Mutations in a nanobody against a staphylococcal winged helix-turn-helix regulator

Target sequence: QLCNRTLKSKWVLDIIFQLKISSLSFMQLLENIDGINKRILSLTLKKLKNEDIIKLANTEDKKYYLSNYGDTIFLIICELGYWNKENF

Starting nanobody (VHH) sequence: QVQLVESGGGLVQAGGSLRLSCAASGFTERIYIMAWYRQAPGKEREWVAAINFPGSMIKYADSVKGRFTISRDNAKNTVYLQMNSLKPEDTAVYYCYVFSLSDYWGQGTQVTVSA

A model of the two together, with the target as the first chain:
């Protein structure tokens, strides 16, 4: 069973999409996601990291990226959107 | 057999426009993401623009926002990149990327913007 509450958040879906296409820093995510603020982003990233959906690179860039599990979650999100005809 | 065919690259003067196309064929599954990346000589490949299947999520790199527009035609499985107000720093090989069940990359098309 997937983390249903996590996958229902519009912020989570946008974060996962962004990180599928490029690794991004906190500030880059903050700038690229409409309507999100620092508090919501920080809490959302912490949740995703705790769930091993994303990882934080231990480099000077401090960029987030999708884990292997995160890549699988993204594929599932794509399939659910297709089935429901309501894409995120 | 999966195939990505890029076209539309070339030489253009600064301030000009080009439209890139990438036609995807041979896919048995839906193409969930179509995107463009670019790589300038001596630089790492960088993401430029991405669009999801229904077009409800469209994202651009900061360096191209307001100048480039990505779109896709799902009936033709083709992604486009309209590049306006081109600058010499846009000079690069532009790569088509698609995500279906796996990641697929095109061979690239050269865009050269002269001063």
């Amino acid at each position: 069973q997937l983390c249903n509450r996590t996958l229902k958040s519009k912020w989570v879906l946008d974060i996962i999409f962004q990180l599928k296409i490029s690794s991004l820093s906190f500030m880059q995510l903050l700038e690229n996601i409409d309507g999100i603020n620092k508090r919501i982003l920080s809490l959302t990233l912490k949740k995703l990291k705790n769930e091993d959906i994303i990882k934080l690179a231990n480099t000077e860039d401090k960029k987030y990226y999708l884990s292997n599990y995160g890549d699988t979650i993204f594929l599932i999100i794509c399939e659910l959107g297709y089935w429901n005809k309501e894409n995120f | 057999q999966v195939q990505l065919v890029e076209s539309g690259g070339g030489l253009v003067q600064a301030g000009g426009s080009l439209r890139l196309s990438c036609a995807a064929s041979g896919f048995t599954e839906r193409i969930y993401i179509m995107a463009w990346y670019r790589q300038a000589p001596g630089k790492e490949r960088e993401w430029v623009a991405a669009i999801n299947f229904p077009g409800s999520m469209i994202k651009y790199a900061d360096s191209v926002k307001g100048r480039f527009t990505i779109s896709r035609d799902n009936a033709k499985n083709t992604v486009y990149l309209q590049m306006n107000s081109l600058k010499p720093e846009d000079t690069a090989v532009y790569y088509c990327y698609v995500f279906s069940l796996s990641d697929y990359w095109g061979q690239g098309t050269q865009v050269t913007v002269s001063a």

The target was a winged helix-turn-helix transcriptional regulator from Staphylococcus, possibly a single domain of it. The site was largely helical, with a hydrophobic surface of Phe17, Ile21, Phe74, Leu75 and Cys78 accompanied by the charged Asp14, Lys20 and Glu79. Near the end of the target chain, Tyr82, Asn87 and Phe88 extended it. The binder met this site with all three CDR loops and part of its framework. Numbering is sequential along each chain and follows no antibody scheme.

All structures were predicted, and each outcome came from comparing computed interfaces, with nothing measured. Every variant was built on the best design so far and judged against it.

For Ala50Ser/Phe99Trp, the takeaway was that predicted binding deteriorated sharply. The binder's Ala50, in CDR2, had rested against the target's Phe17 and Ile21, and its Phe99, in CDR3, against Lys20, Phe74 and Leu75. The variant could not be placed reliably on the target. A hydroxyl on a greasy surface or an oversized ring could each have been responsible.

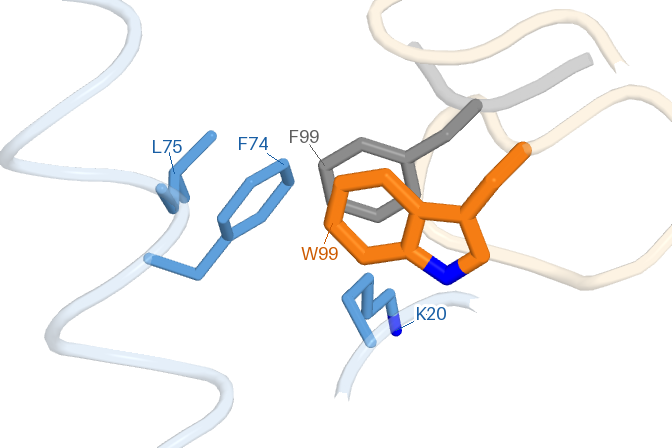
Phe99Trp beside Lys20, Phe74 and Leu75, with the old side chain gray, the new one orange and the target's residues blue. Each close-up shows one of several predicted models, with close polar atoms joined by dashes; the text follows the consensus of the predictions, so the two can differ.

Once Ile33Leu/Lys59Phe was made, the modelled interaction was undermined. The binder's Ile33, in CDR1, had touched the target's Phe17, Lys20, Ile21 and Phe74. Lys59, in CDR2, had formed a salt bridge with the target's Asp14 and a hydrogen bond to its Asn32 backbone, while lying along Phe17 and Gln18. No dependable pose emerged. Phenylalanine can make neither polar bond, a plausible cost, although the leucine may also have contributed.

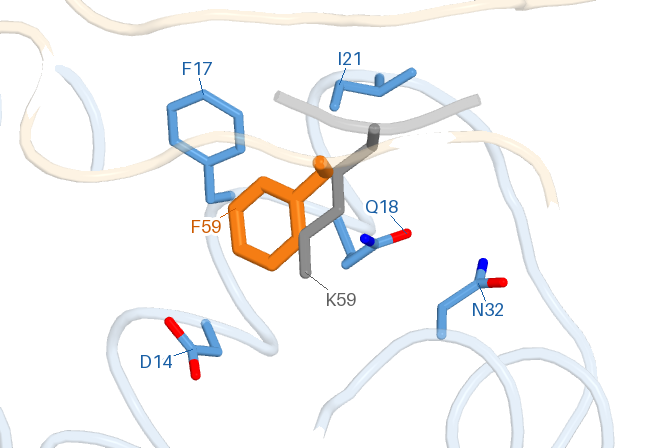
Lys59Phe with the target's Asp14, Phe17, Gln18, Ile21 and Asn32.

Per the model, binding after Tyr32His/Phe99Gly/Ser100Tyr moved steeply downward. The binder's Tyr32, in CDR1, had leaned on the target's Cys78 and hydrogen-bonded to Glu79, while Ser100, in CDR3, had only grazed Leu75. The variant shrank one interface ring, removed the Phe99 ring and added bulk beside it. Its placement was too uncertain to separate these effects.

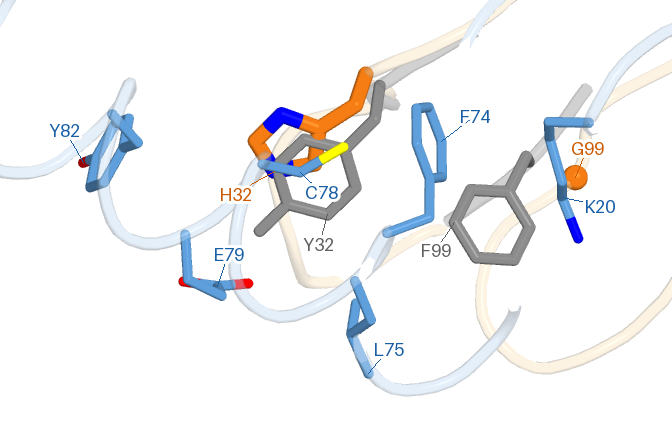
Tyr32His and Phe99Gly laid onto the earlier design's pose, with the target's Lys20, Phe74, Leu75, Cys78, Glu79 and Tyr82.

As for Tyr32Val, the binder was predicted to end up binding far worse. With this mutation alone, the model could no longer position it convincingly. Valine is short and has no hydroxyl, so it probably could not cover the target's Cys78 and reach Glu79 as tyrosine had.

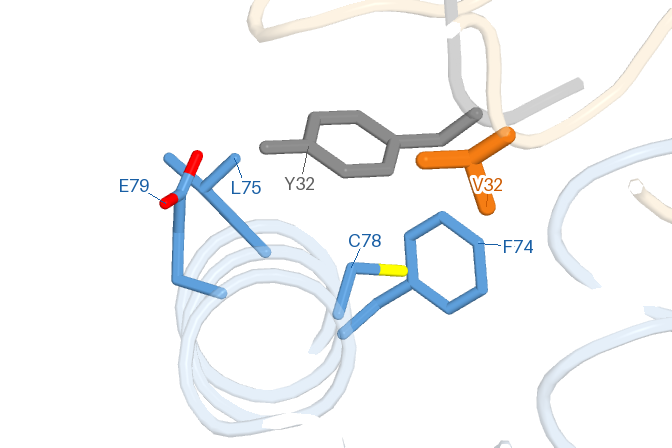
Tyr32Val with the target's Phe74, Leu75, Cys78 and Glu79.

The takeaway for Asp103His was a large deterioration in computed binding. The binder's Asp103, in CDR3, had formed a salt bridge with the target's Lys20, and the variant had no trustworthy pose. Histidine is mostly neutral, which suggests that the negative charge helped hold CDR3 on the target.

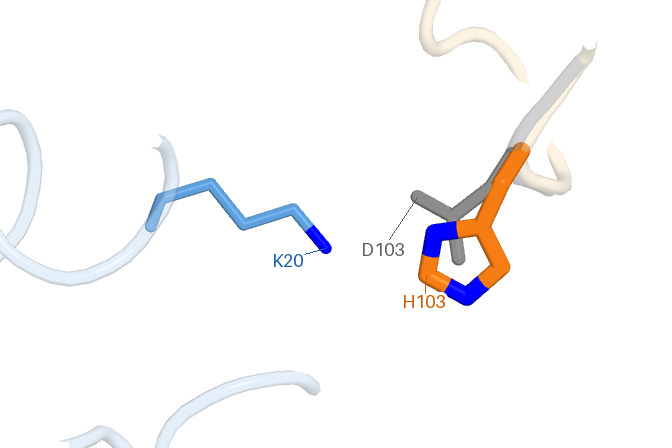
Asp103His laid onto the earlier design's pose, beside the target's Lys20.

With Tyr32Gln in place, the predicted interaction was weakened. Glutamine kept the contact with the target's Cys78 but lost the hydrogen bond to Glu79, and the binder's Met57 came away from the target's Phe88. A flexible polar side chain apparently replaced only part of what the rigid phenol ring had supplied.

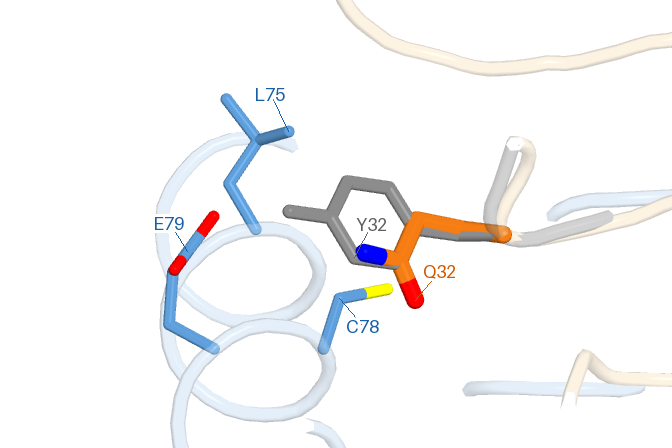
Tyr32Gln with the target's Leu75, Cys78 and Glu79.

Per the model, binding after Pro54Tyr/Leu101Tyr moved upward. In CDR2, Pro54 had touched the target's Asn87, whereas Tyr54 lay against Tyr82 and Lys85 and hydrogen-bonded to the Tyr82 backbone. In CDR3, Leu101 had merely brushed the target's Leu75, whereas Tyr101 settled against it and hydrogen-bonded to Glu79. Both rings plausibly added buried surface, though their shares were not separated.

Elsewhere, the binder's Tyr32 and Phe53 gained contact with the target's Glu79 and Tyr82, respectively, while its Ile33, Asn52 and Met57 lost contact with Lys20, Phe17 and Leu13. This variant became the best design so far.

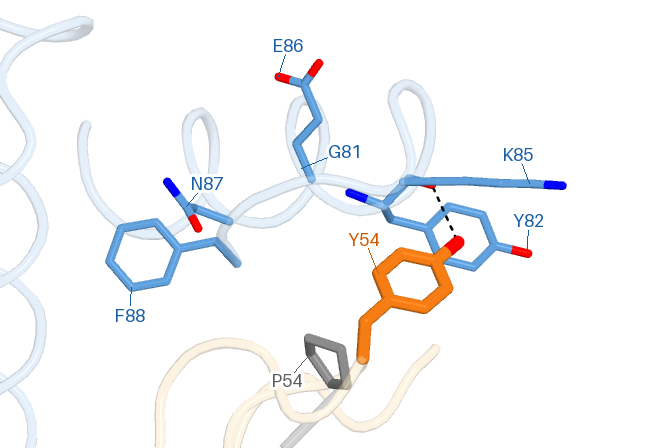
Pro54Tyr with the target's Gly81, Tyr82, Lys85, Glu86, Asn87 and Phe88.

As for Tyr54Phe, the binder was expected to bind about as well as before. Phenylalanine kept the contacts with the target's Tyr82 and Lys85 but lost the backbone hydrogen bond. The ring therefore seemed to matter more than its hydroxyl. Tyr54 was retained.

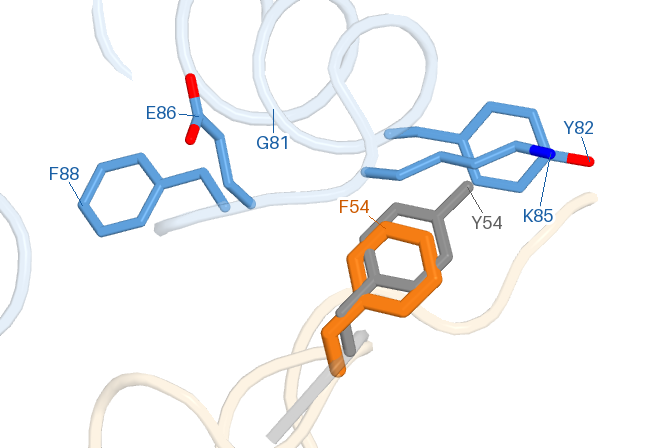
Tyr54Phe with the target's Gly81, Tyr82, Lys85, Glu86 and Phe88.

For Tyr54Pro/Phe99Gly/Tyr101Leu, the takeaway was that modelled binding deteriorated. The restored Pro54 and Leu101 only skimmed the target's Asn87 and Leu75, and Gly99 made no lasting contact. The binder's Ile31 backbone and Tyr32 picked up the target's Tyr82, and Ile33 gained Ile21, but this apparently did not make up for three missing rings.

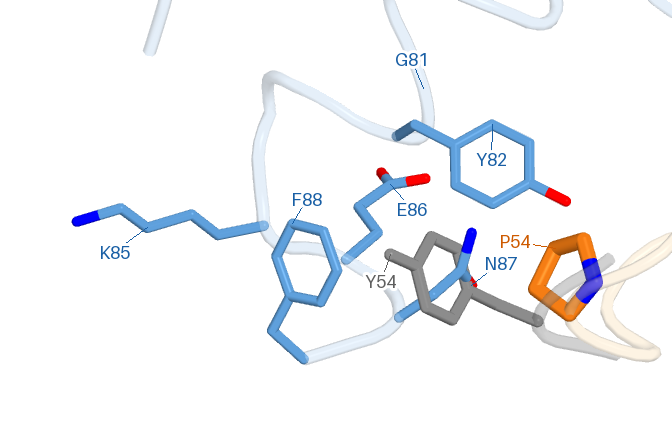
Tyr54Pro with the target's Gly81, Tyr82, Lys85, Glu86, Asn87 and Phe88.

Once Tyr32Asn/Tyr101Leu was made, the computed interaction was severely undermined. Both binder tyrosines had touched the target's Leu75 and donated hydrogen bonds to Glu79. The model found no reliable arrangement for the variant, perhaps because this stretch of helix had lost both partners at once.

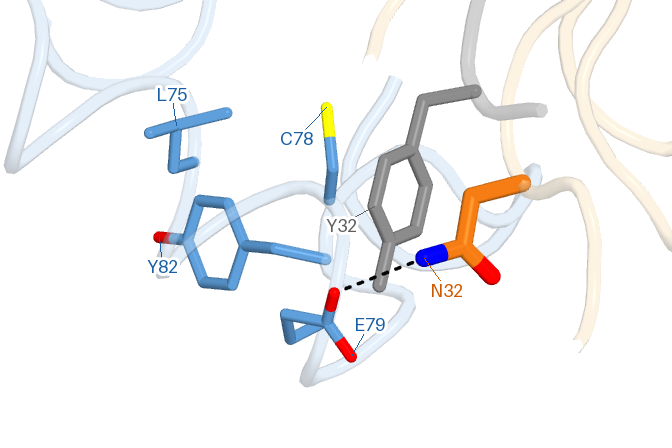
Tyr32Asn with the target's Leu75, Cys78, Glu79 and Tyr82.

Per the model, binding after Ser56Asn/Tyr97Ser moved downward. Ser56, in CDR2, had lightly touched the target's Glu86, Asn87 and Phe88, and Tyr97, in CDR3, had been at the fringe of Lys20. Neither replacement held a contact, and the binder's Phe99 lost the target's Phe74. Tyr97 may have been supporting that nearby ring, but it was not changed alone.

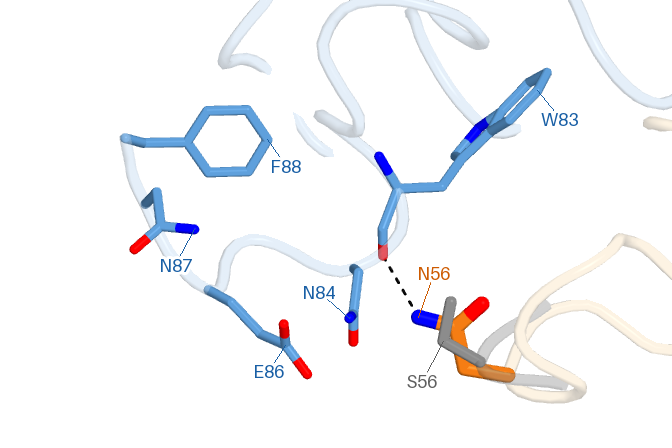
Ser56Asn with the target's Trp83, Asn84, Glu86, Asn87 and Phe88.

As for Tyr32Leu/Tyr54Gly, the binder ended up with worse predicted binding. Leu32 kept the target's Cys78 but not Leu75 or Glu79. Gly54 gave up the target's Tyr82 and Lys85 and bonded to Asn87 through its own backbone. The binder's Ile33, Asn52 and Ser56 gained contacts with Lys20, Phe17 and Asn87, respectively, but its Asp103 lost the salt bridge to Lys20. Removing the rings seemed to shift the fit across the interface.

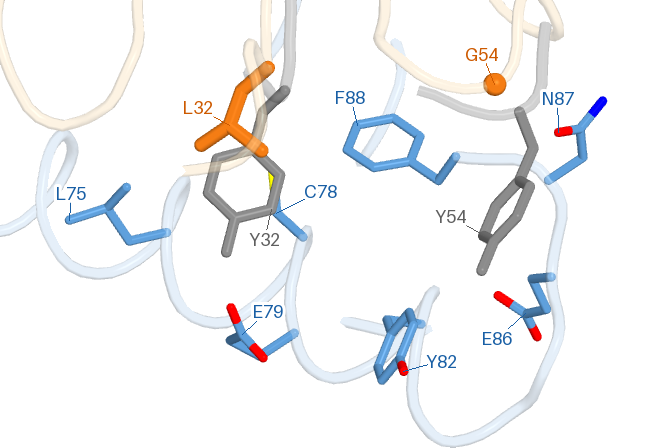
Tyr32Leu and Tyr54Gly with the target's Leu75, Cys78, Glu79, Tyr82, Glu86, Asn87 and Phe88.

The takeaway for Arg30Val/Tyr32Asp/Phe53Tyr was that predicted binding deteriorated greatly. Arg30, in CDR1, had formed a salt bridge with the target's Glu79, and both it and Phe53, in CDR2, had touched Tyr82. Neither replacement stayed in contact, and Asp32 kept only Cys78. The binder's Tyr54 also lost the target's Tyr82, although Tyr101 gained packing against Glu79. Removing a positive charge and adding a negative one near that glutamate was probably unfavorable.

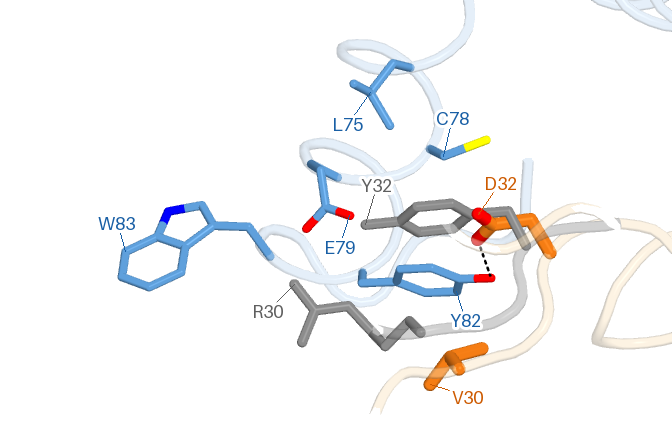
Tyr32Asp and Arg30Val with the target's Leu75, Cys78, Glu79, Tyr82 and Trp83.

Once Ile33Val was made, the modelled interaction was strengthened. Valine touched the target's Phe17 and Phe74 just as isoleucine had, so the contacts did not explain the gain. Being one carbon smaller, it may have fitted more easily against the two rings. This variant became the best design so far.

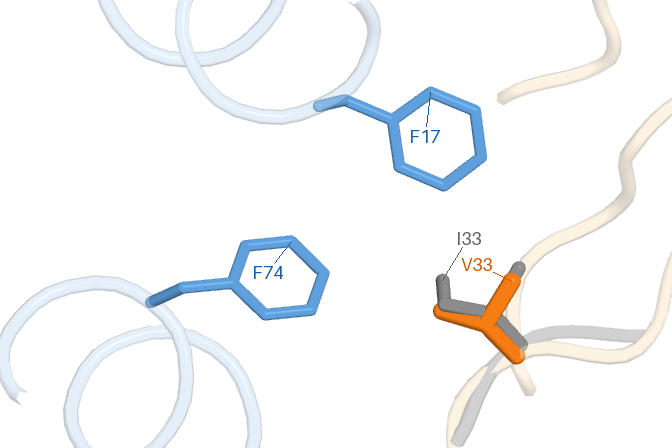
Ile33Val with the target's Phe17 and Phe74.

Per the model, binding after Arg30Ile/Phe53Tyr moved far downward. Isoleucine could not keep Arg30's salt bridge with the target's Glu79, and tyrosine added a hydroxyl to a ring that had rested against the target's Tyr82. The pose was too doubtful to show which change mattered.

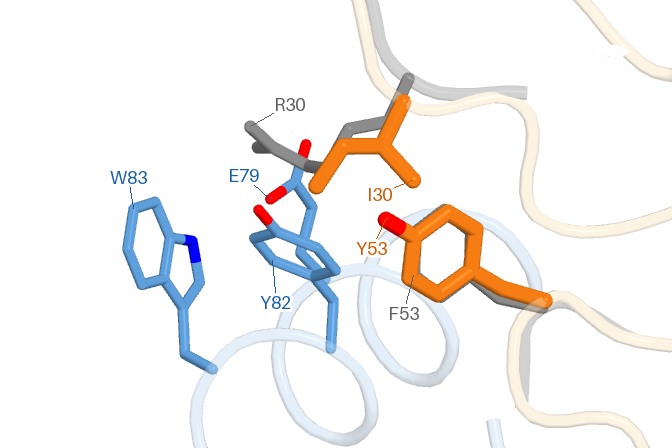
Arg30Ile and Phe53Tyr laid onto the earlier design's pose, with the target's Glu79, Tyr82 and Trp83.

As for Val33Arg/Tyr101Phe, the binder was predicted to bind much worse. No credible placement was found. Arginine brought a long, charged side chain to the spot where valine had met the target's Phe17 and Phe74, and Phe101 lacked the hydroxyl that had bonded to Glu79. Either could have contributed.

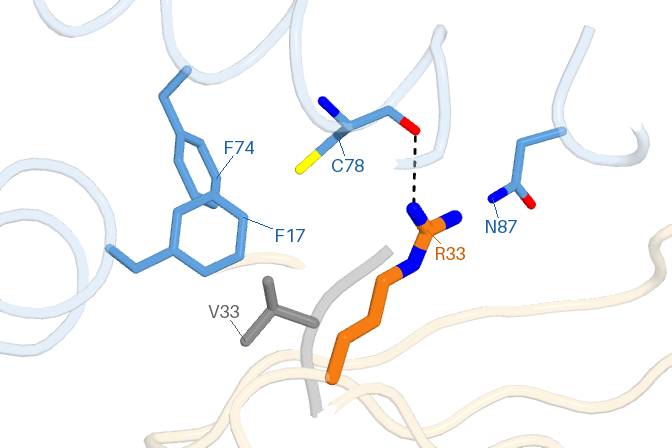
Val33Arg with the target's Phe17, Phe74, Cys78 and Asn87.

For Arg30Ile/Ser56Thr/Phe99Tyr, the takeaway was that computed binding improved. Ser56 had by then been touching and hydrogen-bonding to the target's Asn87, whereas Thr56 bonded to the Trp83 backbone and lay against Lys85 and Phe88. Tyr99 kept phenylalanine's contacts with the target's Lys20, Phe74 and Leu75. Ile30 made no persistent contact, giving up Glu79 and Tyr82, and the binder's Tyr32 lost its hydrogen bond to Glu79.

Threonine's new contacts offered a possible explanation, but no mutation was isolated. The result did suggest that the Arg30 salt bridge and the Tyr32 hydrogen bond were dispensable in this setting. It also cast suspicion on Phe53Tyr, which both earlier variants at position 30 had carried. All three mutations passed into the best design so far.

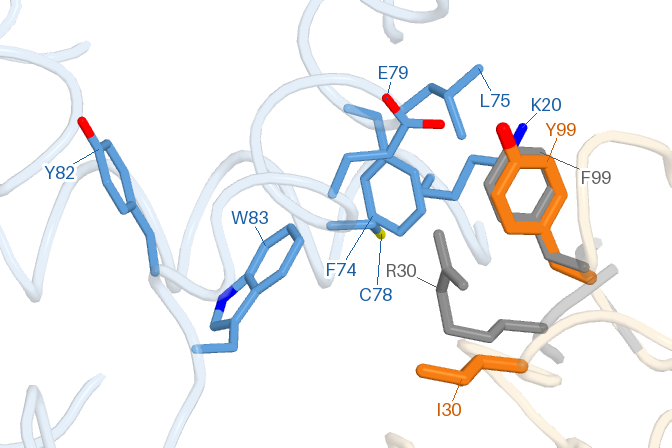
Phe99Tyr and Arg30Ile with the target's Lys20, Phe74, Leu75, Cys78, Glu79, Tyr82 and Trp83.

Once Tyr32His/Ile51Leu/Tyr99Glu was made, the predicted interaction was badly undermined. His32 kept the target's Cys78 and added Phe74, while Leu51, in CDR2, only grazed Phe17, as isoleucine had. Glu99 kept Phe74 but lost Lys20 and Leu75, and the binder's Thr56 gained contact with Trp83. A carboxylate replacing a ring on this largely hydrophobic patch was a likely cost, though the other mutations could not be excluded.

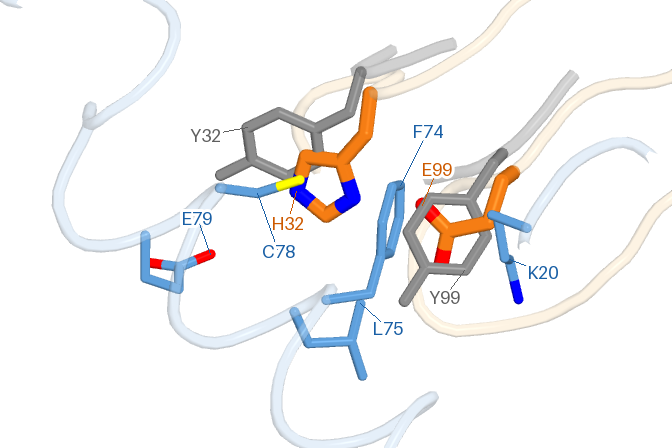
Tyr99Glu and Tyr32His with the target's Lys20, Phe74, Leu75, Cys78 and Glu79.

The best design overall carried Arg30Ile/Ile33Val/Pro54Tyr/Ser56Thr/Phe99Tyr/Leu101Tyr. It was predicted to bind far better than the starting nanobody, with a confidently modelled interface.

Final sequence: QVQLVESGGGLVQAGGSLRLSCAASGFTEIIYVMAWYRQAPGKEREWVAAINFYGTMIKYADSVKGRFTISRDNAKNTVYLQMNSLKPEDTAVYYCYVYSYSDYWGQGTQVTVSA

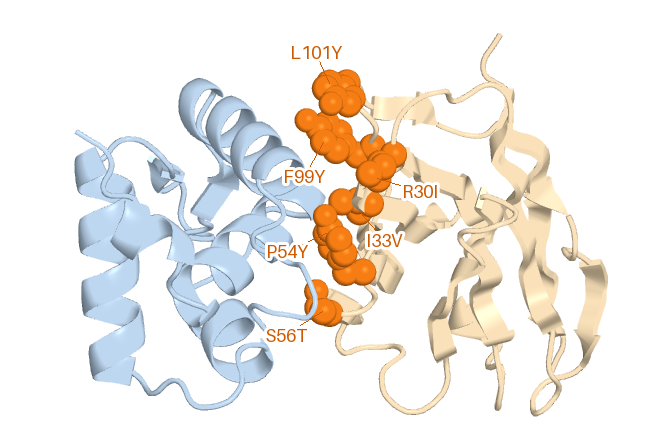
The whole final complex, with the target pale blue, the binder pale orange and the side chains that differ from the start as orange spheres.

The predictions favored a binder that covered the target's Phe74 to Glu79 helix with aromatic rings. That meant tyrosine at position 32 over Cys78, tyrosine or phenylalanine at 99 against Lys20, Phe74 and Leu75, and tyrosine at 101 reaching Leu75 and Glu79. Against the target's Phe17, they favored compact nonpolar residues, with valine preferred to isoleucine at 33 and alanine retained at 50. The binder's Trp47 and Met57 added contacts with Ile21 and Phe88, respectively.

Along the target's terminal loop, the favored designs had an aromatic ring at 54, finally lying against Trp83 and Asn84, and a small hydroxyl-bearing residue at 56. They also kept two salt bridges, from the binder's Asp103 to the target's Lys20 and from its Lys59 to Asp14.

The clearest changes to avoid, each predicted to be harmful alone, were Tyr32Val, Tyr32Gln and Asp103His. Evidence from combined mutations also argued, less firmly, against other replacements of Tyr32, a charged residue at 33 or 99, glycine or tryptophan at 99, a hydroxyl on Phe53, and the loss of Lys59.